# Reshaping a minibinder for an ABC-type transport auxiliary lipoprotein

Our target is an ABC-type transport auxiliary lipoprotein component domain-containing protein from Gammaproteobacteria.

Target sequence: MTKLRLATFSSLATLLLWASVGVAAEDIIVDFTYERNVNIGTVVPTLKLPFFQDERGMNDPNLITADYRAQNPLAEIMRDAFIMGFSKGGVEFVESGEDMQIVGTLISSELESMDRSGVPSLRLTIRTRIELKSGGRTIWENTLFGRGTVAEEEGIAAAVNASLERTVRELLRDDYFLIEVQ

Starting binder: QSSSSEAEREFMSRFRLAVKVLMEQFKEDEADADGDDDDDEEDVSEADLERRIRRMLKYMLKKFRAAQ

The predicted pose of the binder on its target:
């Protein structure tokens, strides 16, 4: 009797533990490298890049999405991606001494699974609002649409890297940004 | 008089530098034309580069004229 009740409670507790284990975000490592090398230093001056804001409405800033959690806040990862991309283009950001600055705000991050020509794929879209400010006023603004699609077998970190690269690239090739920043 | 000529030279210098960036981007895009990892295919054509240069020139001229 006691063994049967204890085994029954143990089995029920096991089921309750399984039932109470919510979907936990998977921890991932994002190690981004910007692959492009176009010289932009001829038109982009030295400027500031304050810390990015995160307006996605997530309680954990390290979440990429509900299912994946990075080693650092996504806003910091994105800011570091801009620093690397601009550095590859010959532009270094400064902490002070310049009036002009780029202000970034994460708006959303969405992951979807899809089939691209018979290949199971992951598509991560990160939307980032970028404001170019001079004299405390916004002189240019756009929401960048950083969409990265990779084969599912490459993993979510690859999708994040593709999204980051696309985001930085979209800014650096924006014709109006290149005019306004001069 | 000298001021007007200087403004025109500055405009042309800024335009030339911006076009140089667009041309370097075009060359890099041509080198990556078979990249399969991007979600959208990049428009890698001379027609697209020409459209970007024209758009940039029109925008810069509008600003230049407004400042005169």
């Amino acid at each position: 009797m006691t063994k049967l009740r204890l085994a029954t409670f143990s089995s029920l507790a096991t089921l309750l533990l399984w039932a109470s284990v919510g979907v936990a975000a998977e921890d991932i490592i994002v190690d981004f490298t910007y692959e492009r090398n176009v010289n932009i230093g001829t038109v982009v001056p030295t400027l500031k890049l304050p810390f990015f804001q995160d307006e996605r409405g997530m309680n954990d800033p390290n979440l990429i999405t509900a299912d994946y959690r990075a080693q650092n806040p996504l806003a910091e990862i994105m800011r570091d991606a801009f620093i690397m991309g601009f550095s590859k283009g010959g532009v270094e950001f400064v902490e002070s001494g310049e009036d002009m600055q780029i202000v970034g705000t994460l708006i959303s991050s969405e992951l979807e699974s899809m089939d691209r020509s018979g290949v199971p794929s992951l598509r991560l879209t990160i939307r980032t609002r970028i404001e170019l400010k001079s004299g405390g006023r916004t002189i240019w603004e756009n929401t960048l649409f950083g969409r990265g699609t990779v084969a599912e077998e490459e993993g979510i970190a690859a999708a994040v890297n593709a999204s980051l690269e696309r985001t930085v690239r979209e800014l650096l090739r924006d014709d109006y940004f290149l005019i306004e920043v001069q | 008089q000298s001021s007007s000529s200087e403004a025109e030279r500055e405009f042309m210098s800024r335009f030339r530098l911006a076009v140089k960036v667009l041309m370097e981007q075009f060359k890099e895009d041509e080198a990556d034309a078979d990249g399969d990892d991007d979600d959208d295919e990049e428009d890698v054509s001379e027609a697209d580069l020409e459209r970007r240069i024209r758009r940039m020139l029109k925008y810069m001229l509008k600003k230049f004229r407004a400042a005169q």

Every structure and binding outcome here is computed, and none has been measured.

## 1. L22Y, E24N, D29R and R52M

We begin with L22Y, E24N, D29R and R52M, which together score far below the starting design. The model cannot place this binder reliably, so we have only the old contacts to go on. In helix 1, Leu22 and Glu24 only graze the target, but Asp29 forms salt bridges with its Arg36, Arg169 and Arg173, which could repel an incoming arginine. In helix 2, Arg52 pairs with target Asp175, as methionine cannot. We keep the starting binder as the working design.

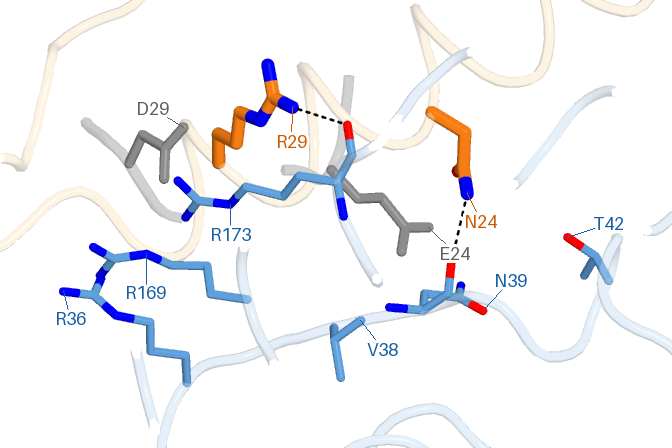
D29R and E24N near target Arg36, Val38, Asn39, Arg169 and Arg173, with old side chains gray, new ones orange and target residues blue. The close-ups each come from a single predicted structure, whose polar contacts are dashed; the text goes by what most predictions agree on, which may be fewer bonds.

## 2. R14K

With R14K, predicted affinity is higher. Both side chains in this helix 1 position are positive and rest against target Gln182, but the hydrogen bond to that residue now involves backbone. Binder Val21 also picks up target Leu178, so the helix may sit a little differently. This becomes the working design.

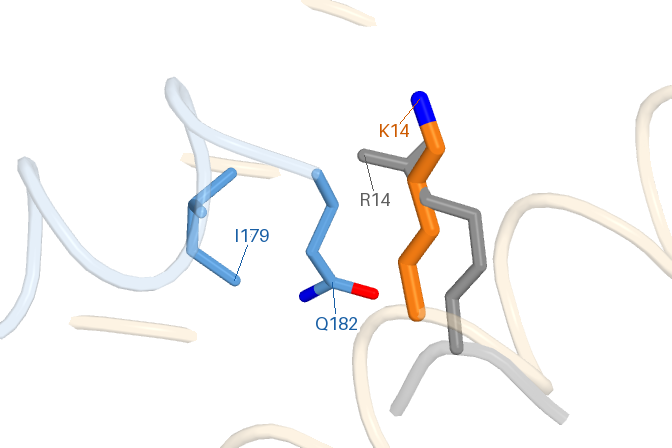
R14K beside target Ile179 and Gln182.

## 3. D37N

D37N is predicted to be neutral. Asp37, in the binder's acidic loop, has no lasting contact, and asparagine only brushes target Arg116 and Thr149. This charge seems dispensable, and we leave the working design alone.

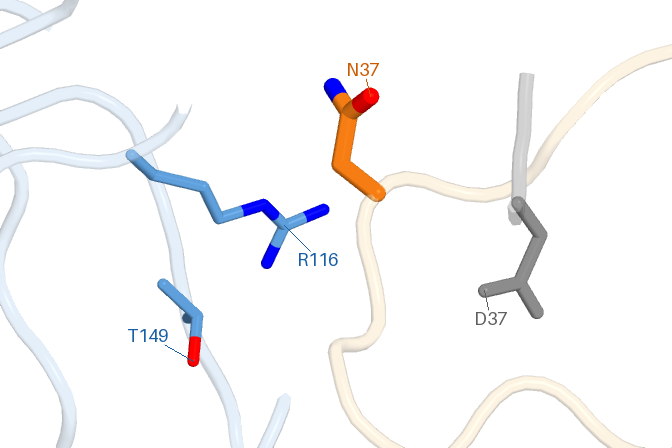
D37N near target Arg116 and Thr149, with the old binder overlaid on the new pose.

## 4. L17V, E24K, E28I and R52L

Combining L17V, E24K, E28I and R52L makes the binder far less likely to bind, by the model, and no dependable pose emerges. Leu17 and Glu24 are peripheral. Glu28, however, pairs with target Arg36, lies against Val38 and hydrogen-bonds to the Asn37 backbone. Hydrophobic side chains at 28 and 52 cannot form salt bridges, a plausible cost, though we cannot apportion the blame.

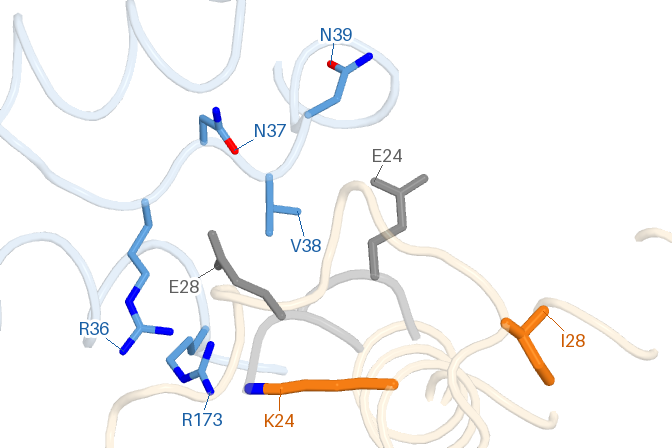
E28I and E24K near target Arg36, Asn37, Val38 and Asn39, with the variant overlaid on the earlier pose.

## 5. V21I and K63R

Under V21I and K63R, the modelled interface deteriorates sharply. Ile21 keeps valine's contacts with target Val43 and Leu178 and adds Ile40. In helix 2, Arg63 keeps lysine's salt bridge to target Glu180 but no longer packs against it. These small differences do not explain so large a drop.

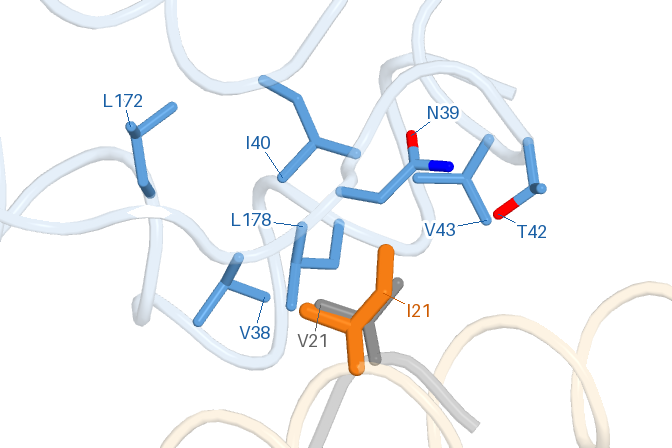
V21I among target Ile40, Val43, Leu172 and Leu178.

## 6. D29N

D29N alone scores far below the working design. Aspartate's salt bridges with target Arg36 and Arg173 give way to a hydrogen bond with Arg36, and binder Glu28 loses its own bridge to that arginine. Since the shape hardly changes, we can infer that the negative charge matters here.

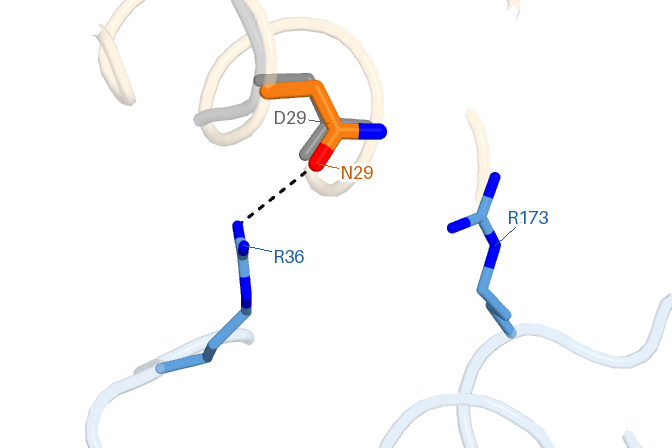
D29N facing target Arg36 and Arg173.

## 7. Y59W

Y59W is predicted to be strongly deleterious. Tryptophan still lies against target Tyr176, Ile179 and Glu180, but tyrosine's hydrogen bond to Glu180 disappears. Binder Ala18, Leu22 and Glu24 gain packing without rescuing the result. This spot in helix 2 probably suits tyrosine's hydroxyl, its smaller ring, or both.

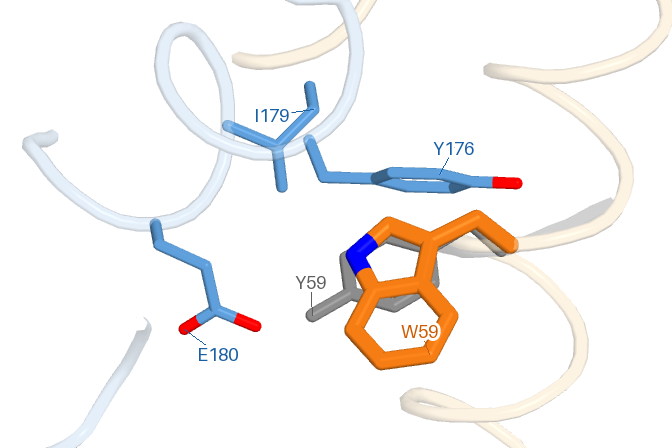
Y59W against target Tyr176, Ile179 and Glu180.

## 8. R52F

Next comes R52F, and predicted affinity is much lower, with no trustworthy pose. Despite the like charge of target Arg173, Arg52 hydrogen-bonds to that residue's backbone while pairing with Asp175. Phenylalanine can do neither. Losing this arginine may therefore also account for much of what we see in designs 1 and 4.

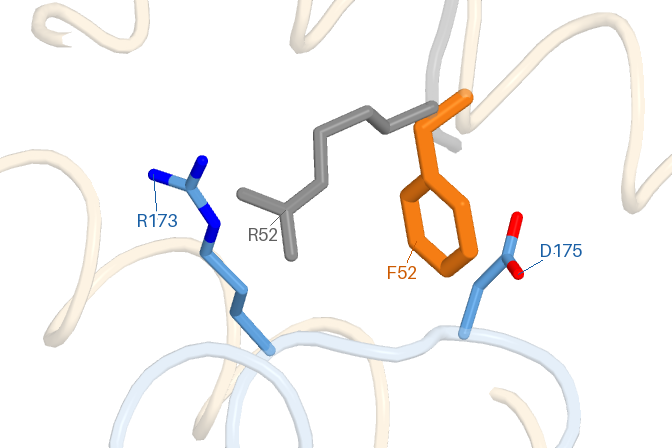
R52F near target Arg173 and Asp175.

## 9. R55E

With R55E, the design scores below the working design. Arg55, in helix 2, pairs with target Asp175 and leans on Tyr176. Glutamate loses the salt bridge and scarcely reaches the tyrosine. Placing an acid near another acid probably adds to the cost.

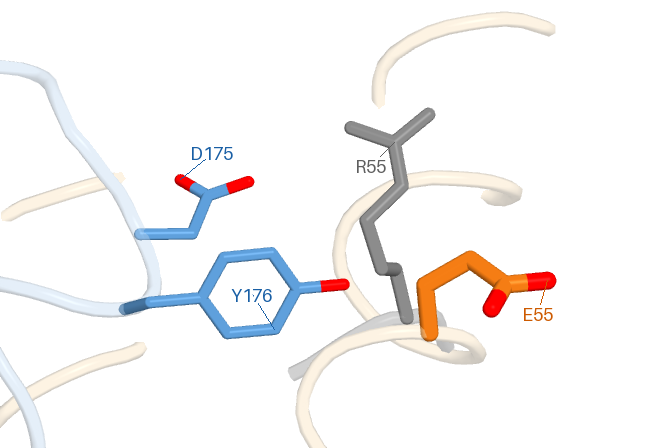
R55E beside target Asp175 and Tyr176.

## 10. L17K and M56V

When L17K and M56V come together, the modelled interface improves. In helix 1, Leu17 only skims the target, whereas lysine settles against its Thr42. In helix 2, the smaller Val56 preserves methionine's contacts with target Asp175 and Ile179. Elsewhere, binder Asp38 gains a salt bridge to Arg116 and Arg55 packs against Asp175, while Val21 lets go of Leu178. We cannot credit either substitution alone, and both enter the working design.

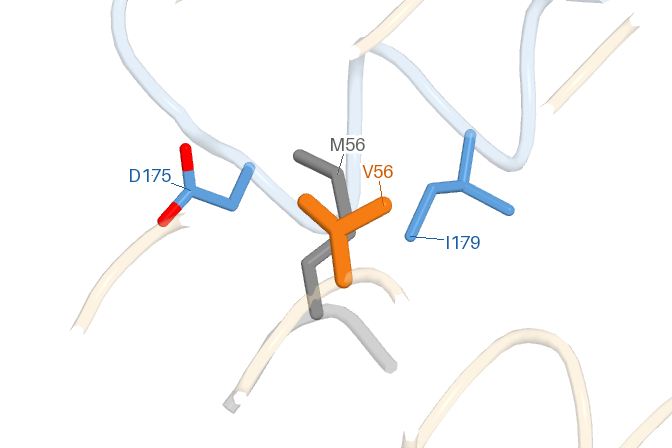
M56V next to target Asp175 and Ile179.

## 11. V21T, R52Q, R55I and Y59R

The set V21T, R52Q, R55I and Y59R leaves the binder much less likely to bind, by the model, and its placement is uncertain. Threonine brings a hydroxyl to where valine meets the target's hydrophobic Ile40 and Val43. Both arginines that pair with target Asp175 are gone, as is the tyrosine ring against Tyr176 and Ile179. Any of these could contribute.

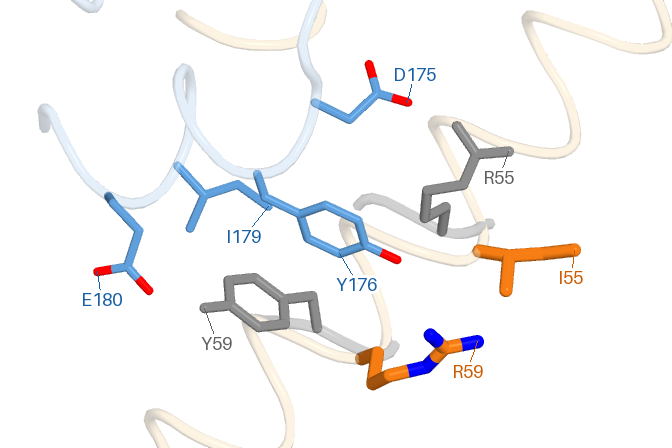
Y59R and R55I near target Asp175, Tyr176, Ile179 and Glu180, with the variant overlaid on the earlier pose.

## 12. A18L, D32N, D36E and D38E

With A18L, D32N, D36E and D38E, the design scores above the working design. In helix 1, Leu18 reaches target Val43, Leu178 and Ile179, a greasy patch that alanine leaves largely uncovered. Asn32 gives up a salt bridge to target Arg36 but stays against it, and the loop's longer Glu36 now pairs with that arginine. Glu38 retains target Arg116, and binder Asp39 gains a bridge to Arg123.

There are losses too: binder Lys14's hydrogen bond to Gln182, Asp29's bridge to Arg169 and Arg55's packing on Asp175. Better hydrophobic filling and longer acidic reach may outweigh them, though neither is tested alone. All four substitutions join the working design.

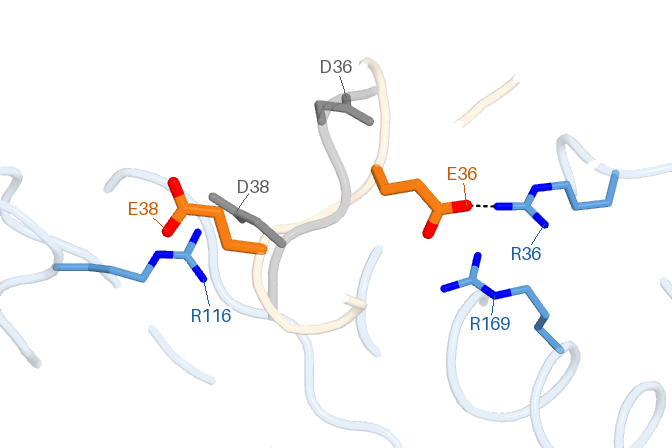
D38E and D36E near target Arg36, Arg116 and Arg169.

## 13. K14Q, E24F, E42D and K63N

K14Q, E24F, E42D and K63N are together predicted to be highly deleterious, and the model settles on no convincing complex. The first two alter packing against target Gln182 and Val38. The loop's Glu42 pairs with target Arg166 and Arg173, which a shorter aspartate might miss, and Asn63 lacks the charge to pair with Glu180. We cannot separate these effects.

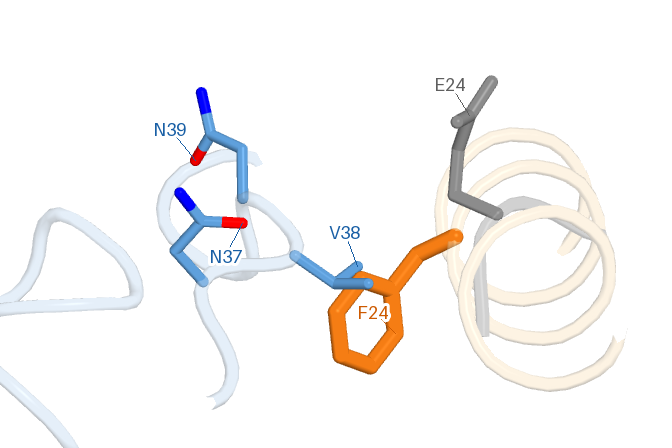
E24F near target Asn37, Val38 and Asn39, with the variant overlaid on the earlier pose.

## 14. E24A and D40N

After E24A and D40N, predicted affinity is essentially unchanged. Alanine touches target Val38 as glutamate does. In the loop, Asn40 trades salt bridges with target Arg166 and Arg169 for a hydrogen bond to Arg166. Neither charge looks essential, and the working design stands.

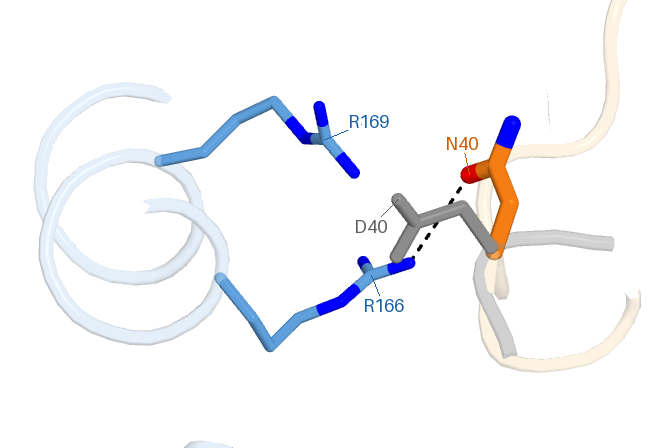
D40N beside target Arg166 and Arg169.

## 15. E30V and D40N

Pairing E30V with D40N scores about level with the working design. Position 30, in helix 1, makes no persistent contact with either side chain. Asn40 now only grazes target Arg166 and Arg169, so perhaps neighbouring acids supply enough charge. We adopt neither substitution.

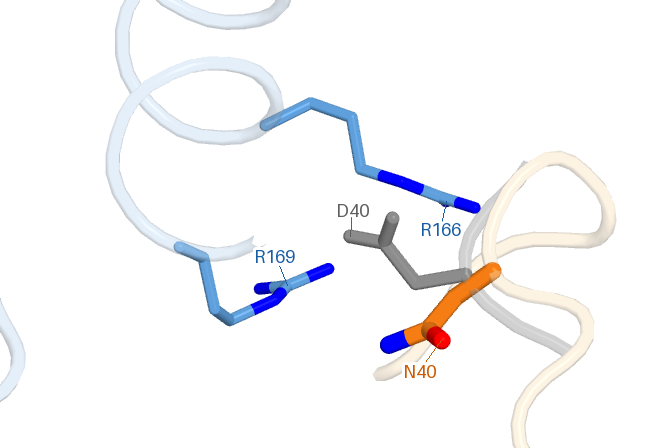
D40N near target Arg166 and Arg169.

## 16. S2L, E24A, D37S and D40N

With S2L, E24A, D37S and D40N, the modelled interface holds steady. Position 2 has no stable contact before or after, and Ala24 again meets target Val38. Ser37, like aspartate, only brushes target Arg116 and Thr149, while Asn40 skims Arg166. These positions appear tolerant, but the working design stays as it is.

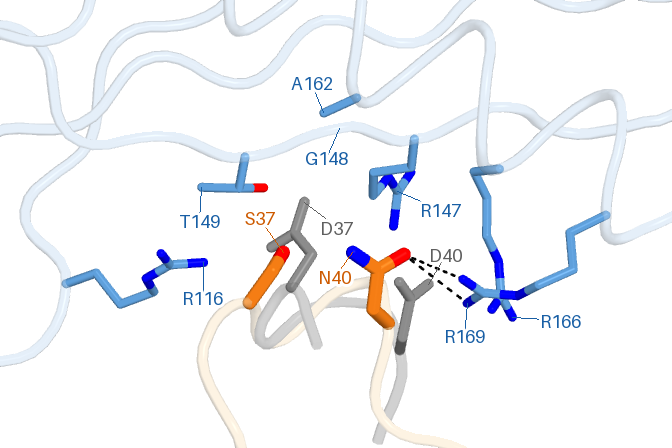
D37S and D40N near target Arg116, Thr149, Arg166 and Arg169.

## 17. E28P

For E28P, predicted affinity is lower. Proline loses glutamate's hold on target Arg36, Asn37 and Val38. Binder Asp29 loses its salt bridges too, and Asn32 comes away from Arg36. New loop contacts, from Asp39 to target Arg166 and from Glu42 to Arg36 and Arg169, do not make up for this. Proline lacks a backbone NH and may distort this end of helix 1, which would explain why its neighbours are affected.

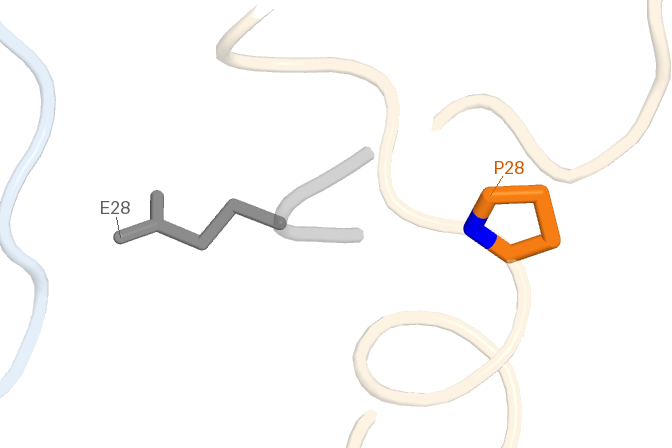
E28P, with the old binder overlaid on the new pose and no target residue close enough to draw.

## What the predictions favor

The best is design 12, which scores far above the start and has a confidently modelled interface. It carries R14K, L17K, A18L, D32N, D36E, D38E and M56V.

Final binder: QSSSSEAEREFMSKFRKLVKVLMEQFKEDEANADGEDEDDEEDVSEADLERRIRRVLKYMLKKFRAAQ

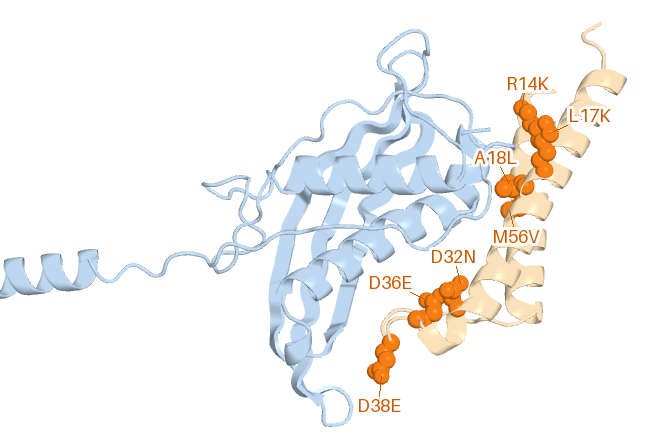
The final complex, with the target pale blue, the binder pale orange and side chains that differ from the start as orange spheres.

The predictions favor acids facing the target's arginines. Binder Glu28 and Asp29, which engage Arg36 and Arg173, have the clearest support. Loop acids at 36, 38, 39 and 42 extend this pairing, while positions 24, 30, 37 and 40 seem able to do without their charge.

Helix 2 needs the opposite charge: Arg52 and Arg55 for target Asp175, and probably Lys63 for Glu180, where Tyr59 also offers a hydrogen bond. The model's best design covers the target's hydrophobic Ile40, Val43, Leu178 and Ile179 with Leu18, Val21, Val56 and Met60, and puts Lys14 against Gln182.

The predictions argue against neutralizing Asp29, replacing Arg52, reversing the charge at 55, enlarging Tyr59 to tryptophan or putting proline at 28. Even the conservative pair V21I and K63R fares badly in the model, so similar chemistry is no guarantee of a similar fit.